# Nanobody design review: a Clostridium DUF1659 domain-containing protein

Target sequence: MANSTISKSLLSLKVIVGKDEKGKDKFKKVRIGFLEDGADDSKIYEVSKEIEKFLSYPLGEIVKENTYSIEK

Starting nanobody, numbered sequentially along the chain: EVQLVESGGGVVQPGGSLRLSCAASGSISGLRITAWYRQAPGKQRELVALISSSGVSSSADSVKGRFTISRVNAKDTVYLQMNSLRPEDTALYYCYMLLLGRYGSSAYWGQGTLVTVSS

Modelled complex:
């Protein structure tokens, strides 16, 4: 029986860099770094808002990208 | 607990270069954002540049093209290469680290290193 386990979690921020011809937001995804195992989502949100203060663009979306290992 | 030690400040003529170092020691794990701030006399502390643990970097418009932040992945050391220095770059430069670990976030400041640009 195979199982999946998280091997790493990447924090990325999608920032709003402008508008397209139809007036919709354009995004750029900025990789920030890898999260510790078990990092709490409310703390990730708080840190992302602190990082937003240093960015040239407003924060649109906070993204956690998980990579899984599949093992028997 | 993390300790930050800055070095590399000094006196330089306009147009000159300096490289600042921020060495971090202590127990460091998790997501790291390292930044350089500066504070000139009578001014508020301002962000100069930052770099993430993945190597993503950003710099203030006032120093863009002149200052470069970098890190050595095998060490917890972050550099600020300052080129084409101007008198308005004169300030006390601080290293700052925001660390997100398993149990929460912490912020750390160094003591600062003085940069003076004068003719």
């Amino acid at each position: 029986m195979a199982n999946s386990t998280i091997s790493k979690s990447l924090l990325s921020l999608k920032v709003i860099v402008g508008k397209d011809e139809k007036g919709k937001d354009k995004f750029k995804k900025v990789r920030i770094g890898f999260l510790e195992d078990g990092a709490d989502d409310s703390k990730i949100y708080e840190v992302s808002k602190e990082i937003e203060k240093f960015l040239s663009y407003p924060l649109g979306e906070i993204v956690k990208e998980n990579t899984y290992s599949i093992e028997k | 607990e993390v300790q930050l030690v800055e070095s590399g400040g000094g006196v330089v003529q306009p147009g000159g270069s300096l490289r600042l170092s921020c060495a971090a020691s202590g127990s460091i794990s998790g997501l790291r954002i390292t930044a350089w701030y500066r504070q000139a006399p009578g001014k508020q502390r301002e962000l100069v540049a930052l770099i993430s643990s993945s190597g993503v970097s950003s710099s203030a418009d006032s120093v863009k093209g002149r200052f470069t932040i970098s890190r050595v992945n095998a060490k917890d050391t972050v550099y600020l290469q300052m080129n084409s220095l101007r008198p308005e770059d004169t300030a006390l430069y601080y290293c700052y680290m925001l660390l997100l670990g398993r149990y929460g976030s912490s912020a750390y400041w160094g003591q600062g290193t003085l940069v003076t640009v004068s003719s």

Every structure and outcome here is a computational prediction, and no binding has been measured.

## Round 1: L31I and R102H

The binder's Leu31, in CDR1, rests against target Ile32 and Gly33, while Arg102 in CDR3 hydrogen-bonds to the backbone of target Asp37. In this model, L31I with R102H appears to leave the binder worse at binding, and both are dropped.

No reliable binding pose emerges. Isoleucine branches closer to the backbone than leucine, and histidine lacks arginine's reach, so either could disturb the fit.

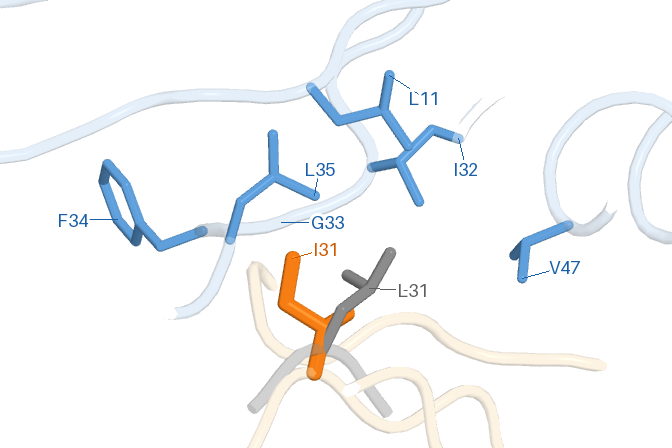
L31I, with the variant overlaid on the earlier pose, shows the old side chain in gray, the new in orange and target residues, including Ile32 and Gly33, in blue. Here and below, any dashes link polar atoms that lie close in one sampled model; the text counts only contacts that most of the models share.

## Round 2: V56I and L98V

Val56 in CDR2 lies against target Val30, and Leu98 in CDR3 grazes target Val47 and Glu50. With V56I and L98V, the binder is a weaker predicted hit than the starting design, which stays.

The model cannot place this variant with confidence. The larger isoleucine may crowd the target's strand, or the shorter valine may fall short of its helix.

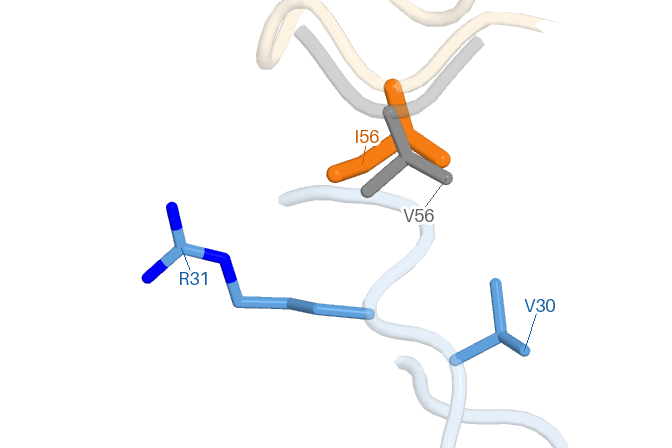
V56I is shown with target Val30 and Arg31.

## Round 3: G104R

Gly104 in CDR3 makes only glancing contact with target Lys43. With G104R, predicted affinity decreases, and glycine stays.

The docking is again uncertain. A bulky, positive side chain beside the target's lysine plausibly brings crowding and charge repulsion.

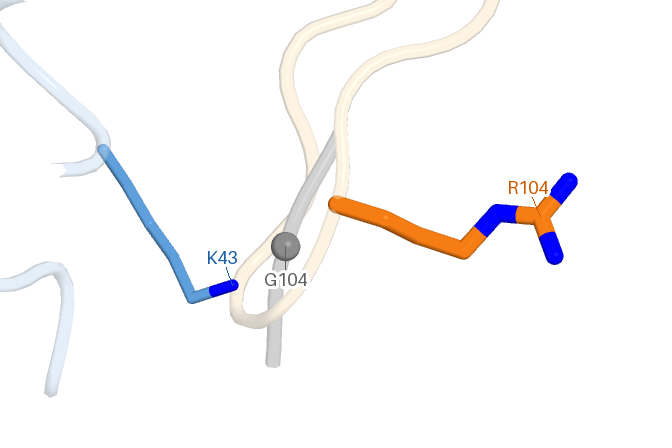
G104R is shown with target Lys43.

## Round 4: T34M and S54A

Thr34 in CDR1 has no lasting target contact, while Ser54 in CDR2 hydrogen-bonds to the backbone of target Arg31 and Ile32. Carrying T34M and S54A, the binder roughly matches the starting design in predicted binding, and neither is adopted.

Met34 also stays clear of the target. Ala54 leans on target Arg31, and the backbones of Ala54 and Ser53 hydrogen-bond with that of target Ile32. The binder's Leu31 gains target Phe34 and Leu35. These contacts may offset the lost serine hydroxyl.

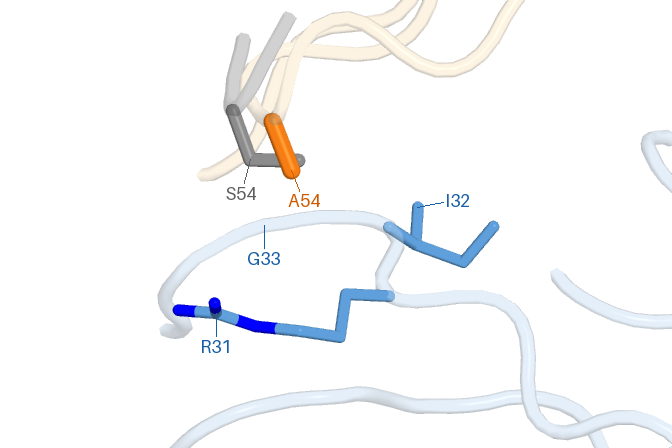
S54A is shown with target Arg31, Ile32 and Gly33.

## Round 5: S53D, S54A and G101R

Ser53 in CDR2 skims target Ile32, Gly33 and Phe34, beside Ser54 and its bonds to the target backbone. Gly101 in CDR3 brushes target Glu36 and Ala39. In this model, S53D, S54A and G101R together appear to improve binding, and this becomes the best design so far.

Asp53 and Ala54 both form backbone hydrogen bonds with target Ile32, and Ala54 sits against target Arg31 and Ile32. The binder's Leu31 adds target Leu11, Phe34 and Leu35, while Arg101 remains peripheral. A closer fit along the strand may help, but round 4 produces similar contacts without a gain, and no single mutation can be credited.

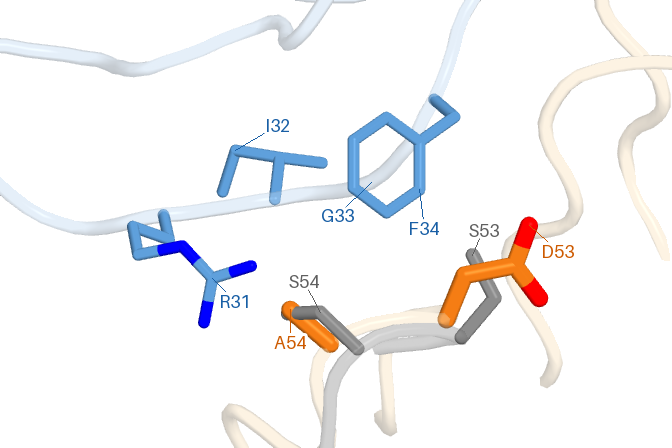
S53D and S54A are shown along target Arg31 through Phe34.

## Round 6: S52L

Ser52 in CDR2 touches target Ile32 and hydrogen-bonds to its backbone. The S52L binder is a stronger predicted hit than the best design so far and replaces it.

Leu52 gives up the hydrogen bond but keeps the packing. Neighboring Asp53 now meets target Gly33 and bonds to the backbone of target Phe34, while the binder's Ser58 loses a bond to the backbone of target Phe54. Leucine probably covers the hydrophobic Ile32 better than serine and may help seat the loop.

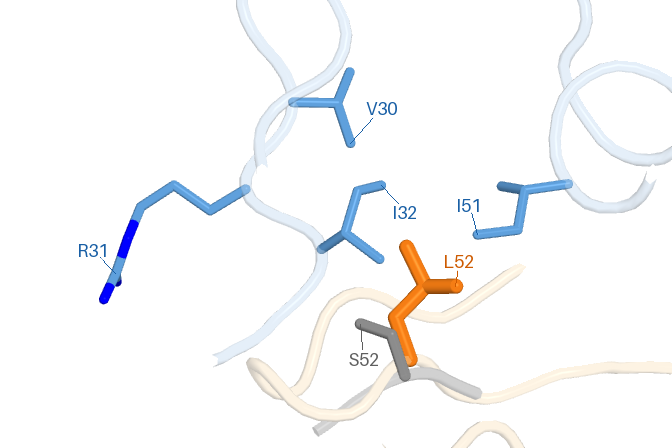
S52L is shown with target Val30, Arg31, Ile32 and Ile51.

## Round 7: L31F, I33Q and L100M

The binder's Leu31 contacts target Leu11 and Ile32 through Leu35, and Ile33 in CDR1 meets target Ile51. Leu100 in CDR3 nestles against target Leu35, Lys43, Ile44 and Val47. With L31F, I33Q and L100M, predicted affinity falls far below that of the best design so far, and all are discarded.

No dependable pose remains. A bulky ring, a polar amide and a flexible thioether each alter a largely hydrophobic contact, and their effects cannot be separated.

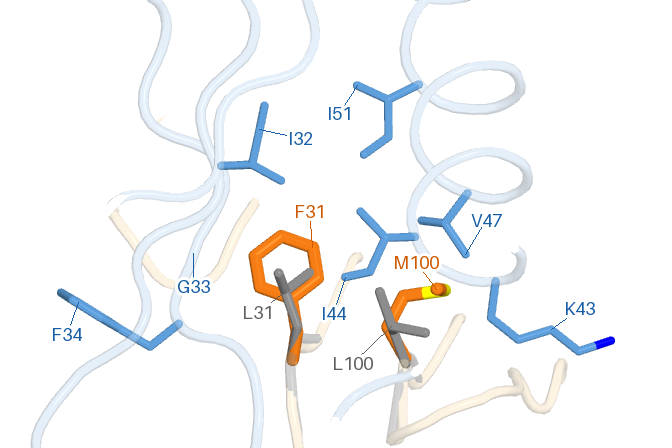
L31F and L100M, overlaid on the earlier pose, are shown with target residues including Ile32, Phe34, Ile44 and Val47.

## Round 8: I33V and R102K

The binder's Ile33 rests on target Ile51. Arg102 follows the target's loop, bonding through its own backbone to Glu36 and Asp40, bonding to the Asp37 backbone, and lying against Gly38 and Ala39. Carrying I33V and R102K, the binder underperforms the best design so far in predicted binding, and neither is kept.

Val33 still reaches target Ile51, but Lys102 loses target Asp37 and Ala39. The binder's Asp53 also releases target Gly33 and Phe34. Loosening at both loop and strand may account for the decline.

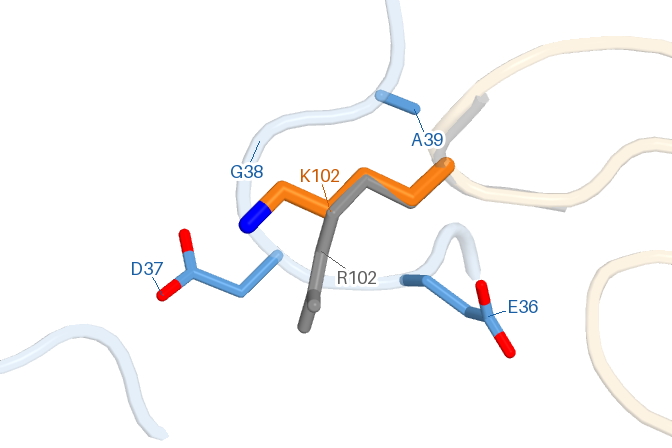
R102K is shown with target Glu36 through Ala39.

## Round 9: S29L, L50P and L100E

Ser29 in CDR1 grazes target Glu36, Leu50 in CDR2 lies against target Phe54, and Leu100 fills the patch around target Ile44 and Val47. In this model, S29L, L50P and L100E appear to leave the binder much worse at binding, and the set is dropped.

The model finds no convincing placement. Proline could distort the binder's strand, and glutamate would put a charge against mostly nonpolar surface, though neither is tested alone.

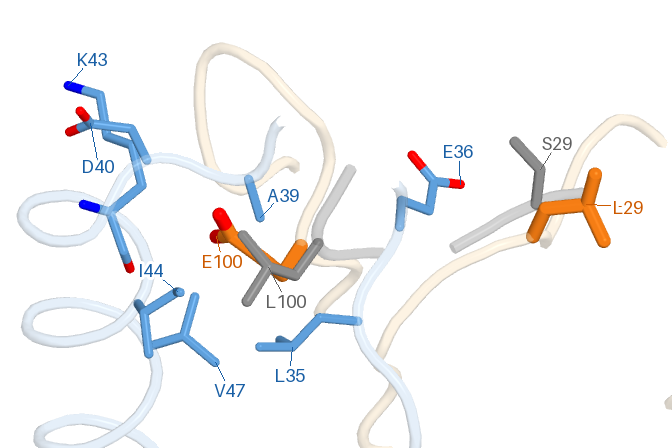
L100E and S29L are shown with target residues including Leu35, Glu36, Ile44 and Val47.

## Round 10: G104S and S105A

In CDR3, Gly104 lightly touches target Lys43, and Ser105 does the same with target Val47. With G104S and S105A, the binder is a stronger predicted hit and becomes the best design so far.

Both contacts remain light, with Ala105 also brushing target Lys43 and Glu46. The binder's Leu98 settles against target Glu50, while Gly30 loses its backbone bond to target Glu36. These small side chains may steady CDR3 along the helix, but the contacts explain little.

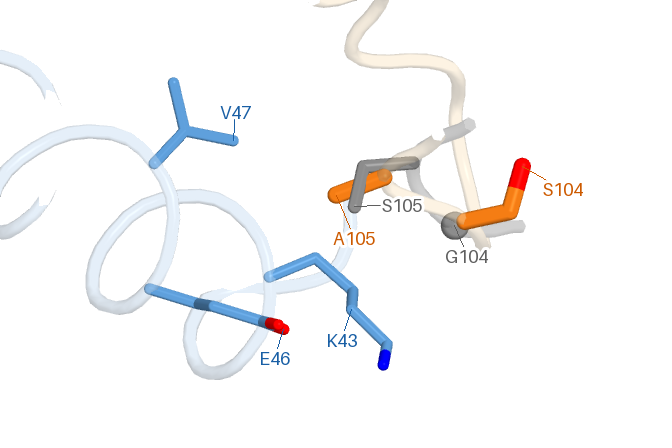
G104S and S105A are shown with target Lys43, Glu46 and Val47.

## Round 11: R102K

The binder's Arg102 still spans target Glu36 through Asp40. With R102K alone, predicted affinity is about level with the best design so far, and arginine stays.

Lys102 loses the bond to target Asp37 but keeps the rest, including Ala39. Backbone bonds and a long side chain may matter more here than arginine's guanidinium group.

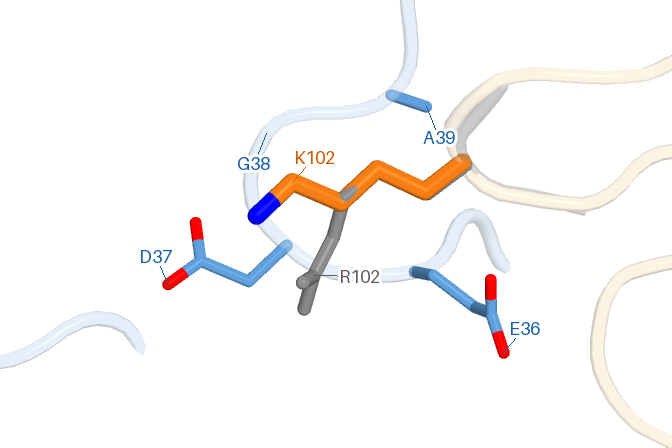
R102K is shown beside the target loop from Glu36 to Ala39.

## Round 12: I33V and R102K

The round 8 pair returns on the updated binder, where Ile33 contacts target Ile51 and Arg102 follows the target's loop. Carrying I33V and R102K, it roughly matches the best design so far in predicted binding and is not adopted.

Val33 holds target Ile51, and Lys102 behaves as in round 11. The binder's Ser29 gains a bond to target Glu36, and Leu31 loses target Leu35. Asp53 keeps its hold this time, suggesting that the pair's cost depends on the surrounding sequence.

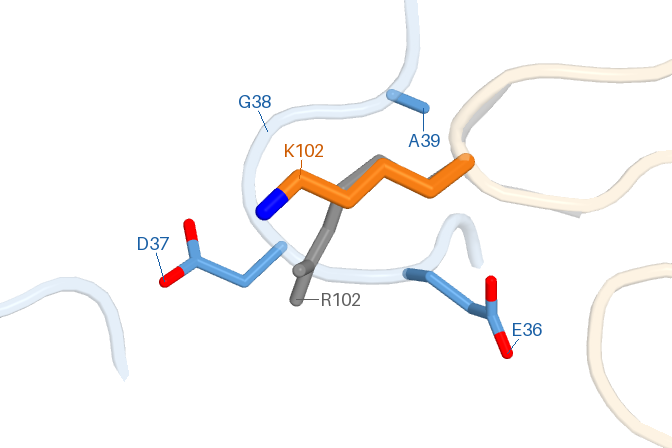
R102K is shown with target Glu36, Asp37, Gly38 and Ala39.

## Round 13: I28L, L99R and R102K

Ile28 in CDR1 and Leu99 in CDR3 have no persistent target contact, unlike Arg102 on the target's loop. In this model, I28L, L99R and R102K appear to weaken binding, and none is kept.

Leu28 and Arg99 remain off the target, and Lys102 again loses target Asp37. The binder's Gly30 regains its bond to target Glu36, while Leu31 loses target Leu35. Since R102K alone is neutral, suspicion falls on the other mutations.

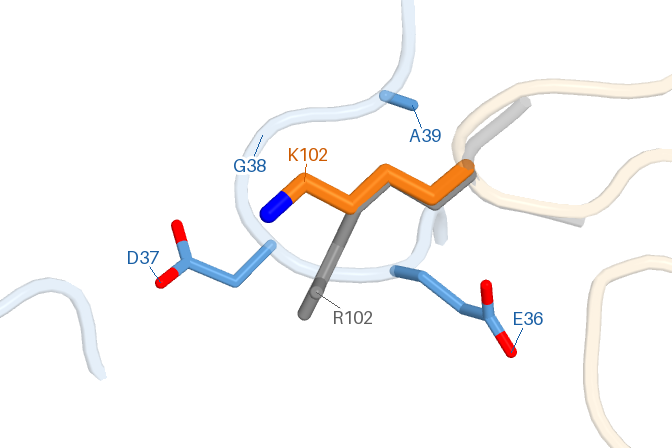
R102K is shown next to target Glu36 through Ala39.

## Round 14: L99R

The binder's Leu99 lies between two contacting leucines without engaging the target itself. With L99R alone, the binder is a weaker predicted hit than the best design so far, so leucine stays.

Arg99 makes no lasting contact either. The binder's Arg101 gains a salt bridge to target Glu36, but Leu31 loses target Leu35, and Asp53 loses target Gly33 and Phe34. Leu99 may support the shape of the binding loops, and this mutation could explain round 13.

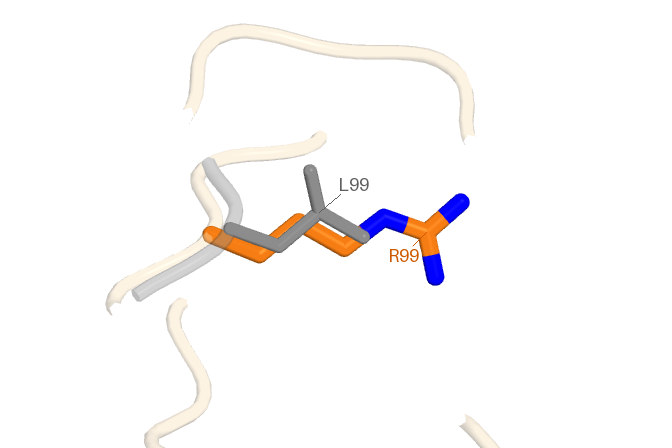
L99R is shown with no target residue close enough to draw.

## Round 15: S58K and A105I

Ser58 in CDR2 now has no stable target contact, and Ala105 skims target Lys43, Glu46 and Val47. With S58K and A105I, predicted affinity is about unchanged, and neither is adopted.

Lys58 hydrogen-bonds to target Ser56, and Ile105 presses more fully against the helix. The binder's Leu98 loses target Glu50, so the added bulk may simply trade one contact for another.

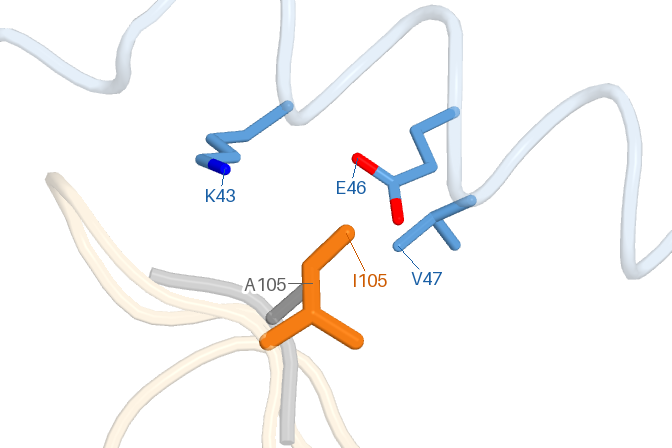
A105I is shown with target Lys43, Glu46 and Val47.

## Round 16: I28L and S106D

Neither Ile28 in CDR1 nor Ser106 in CDR3 consistently meets the target. Carrying I28L and S106D, the binder is predicted to perform about as well as the best design so far, which stays.

Both replacements remain outside the interface, probably explaining the tolerance. A new bond from the binder's Ser29 to target Glu36 brings no evident benefit.

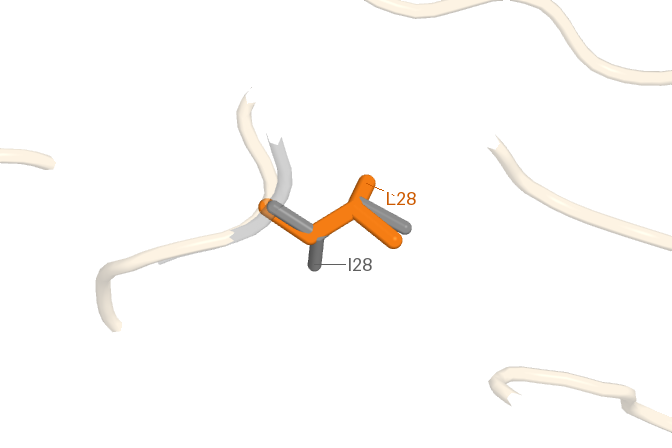
I28L is shown with no target residue near enough to draw.

## Round 17: Y103M

Tyr103 in CDR3 brushes target Gly38, Asp40 and Lys43. In this model, Y103M appears to leave the binder no better or worse at binding, and tyrosine stays.

Met103 rests on target Asp40, while the binder's Leu31 loses target Leu35. This edge position seems not to need an aromatic ring.

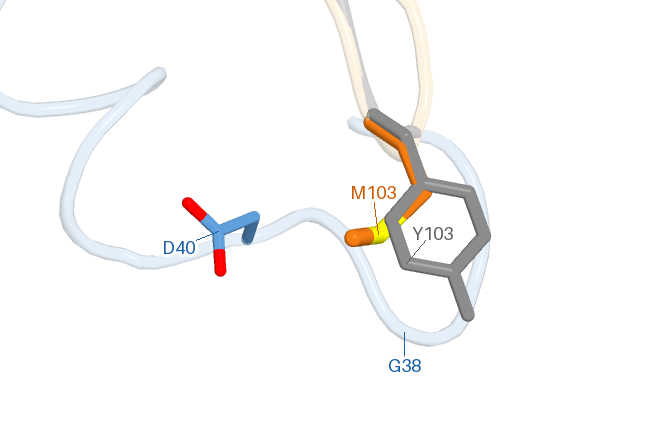
Y103M is shown with target Gly38 and Asp40.

## Round 18: S58K, R102K and A105I

The binder's Ser58 is off the target, Arg102 lines the target's loop, and Ala105 grazes its helix. With S58K, R102K and A105I, the binder is a predicted hit comparable to the best design so far, which is retained.

The new side chains repeat their contacts from rounds 11 and 15, while the binder's Leu98 loses target Val47 and Glu50. Again, contact seems redistributed rather than improved.

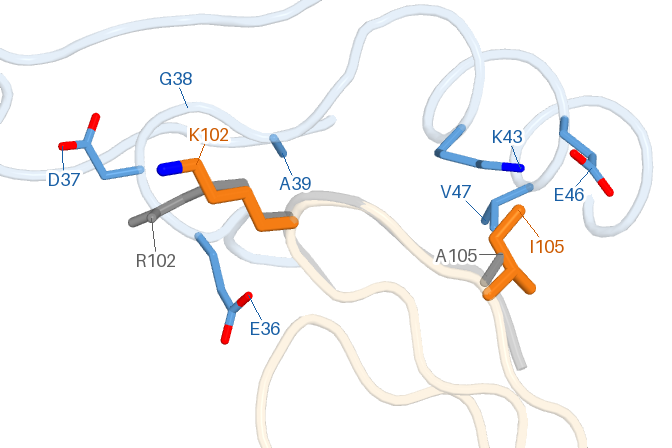
R102K and A105I are shown with target Glu36 through Ala39, Lys43, Glu46 and Val47.

## Round 19: L52F and R102G

The binder's Leu52 covers target Ile32, and Arg102 holds the target's loop through both backbone and side chain. With L52F and R102G, predicted affinity drops sharply, and both are discarded.

Phe52 spreads over target Val30, Ile32, Ile51 and Leu55, while Gly102 keeps only the backbone bonds. The binder's Ser29, Ile33 and Tyr103 gain contacts, but Asp53 loses target Gly33 and Phe34, and Leu98 loses target Glu50. The ring may displace CDR2, or glycine may slacken CDR3. Broader contact does not guarantee a better fit.

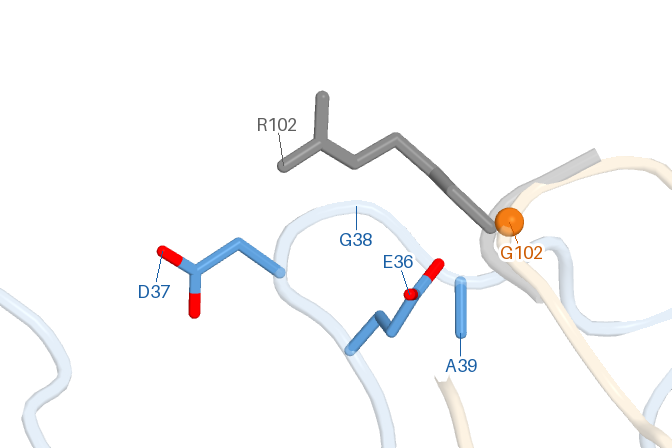
R102G is shown with target Glu36 through Ala39.

## The final design

The best design overall comes from round 10 and carries S52L, S53D, S54A, G101R, G104S and S105A. It is predicted to bind far better than the start, with moderate confidence in the modelled interface.

Final sequence: EVQLVESGGGVVQPGGSLRLSCAASGSISGLRITAWYRQAPGKQRELVALILDAGVSSSADSVKGRFTISRVNAKDTVYLQMNSLRPEDTALYYCYMLLLRRYSASAYWGQGTLVTVSS

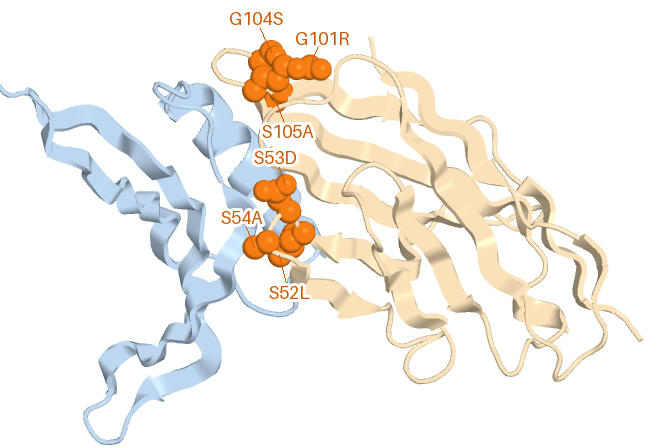
The final complex shows the target in pale blue, the binder in pale orange and the side chains that differ from the start as orange spheres.

## What this target wants from a binder

The predictions favor aliphatic side chains on the target's hydrophobic surface: binder Leu31 across target Leu11 and Ile32 through Leu35, Leu52 on target Ile32, and Leu100 among target Leu35, Ile44 and Val47. Binder Ile33 covers target Ile51, Leu47 and Leu50 cover target Phe54, and Leu98 meets target Val47 and Glu50. Only S52L is isolated as a gain.

The favored polar contacts mostly address the target's backbone. Binder Asp53 and Ala54 follow the strand at target Ile32, and a long basic residue at binder position 102 lines target Glu36 through Asp40, with arginine the safer choice. Small residues at binder positions 104 and 105 suit the helix edge, although isoleucine is tolerated at 105.

The predictions argue against arginine at binder positions 99 and 104. With less certainty, since these occur only in combinations, they also disfavor phenylalanine at 31 or 52, glutamine at 33, proline at 50, methionine or glutamate at 100, and glycine or histidine at 102.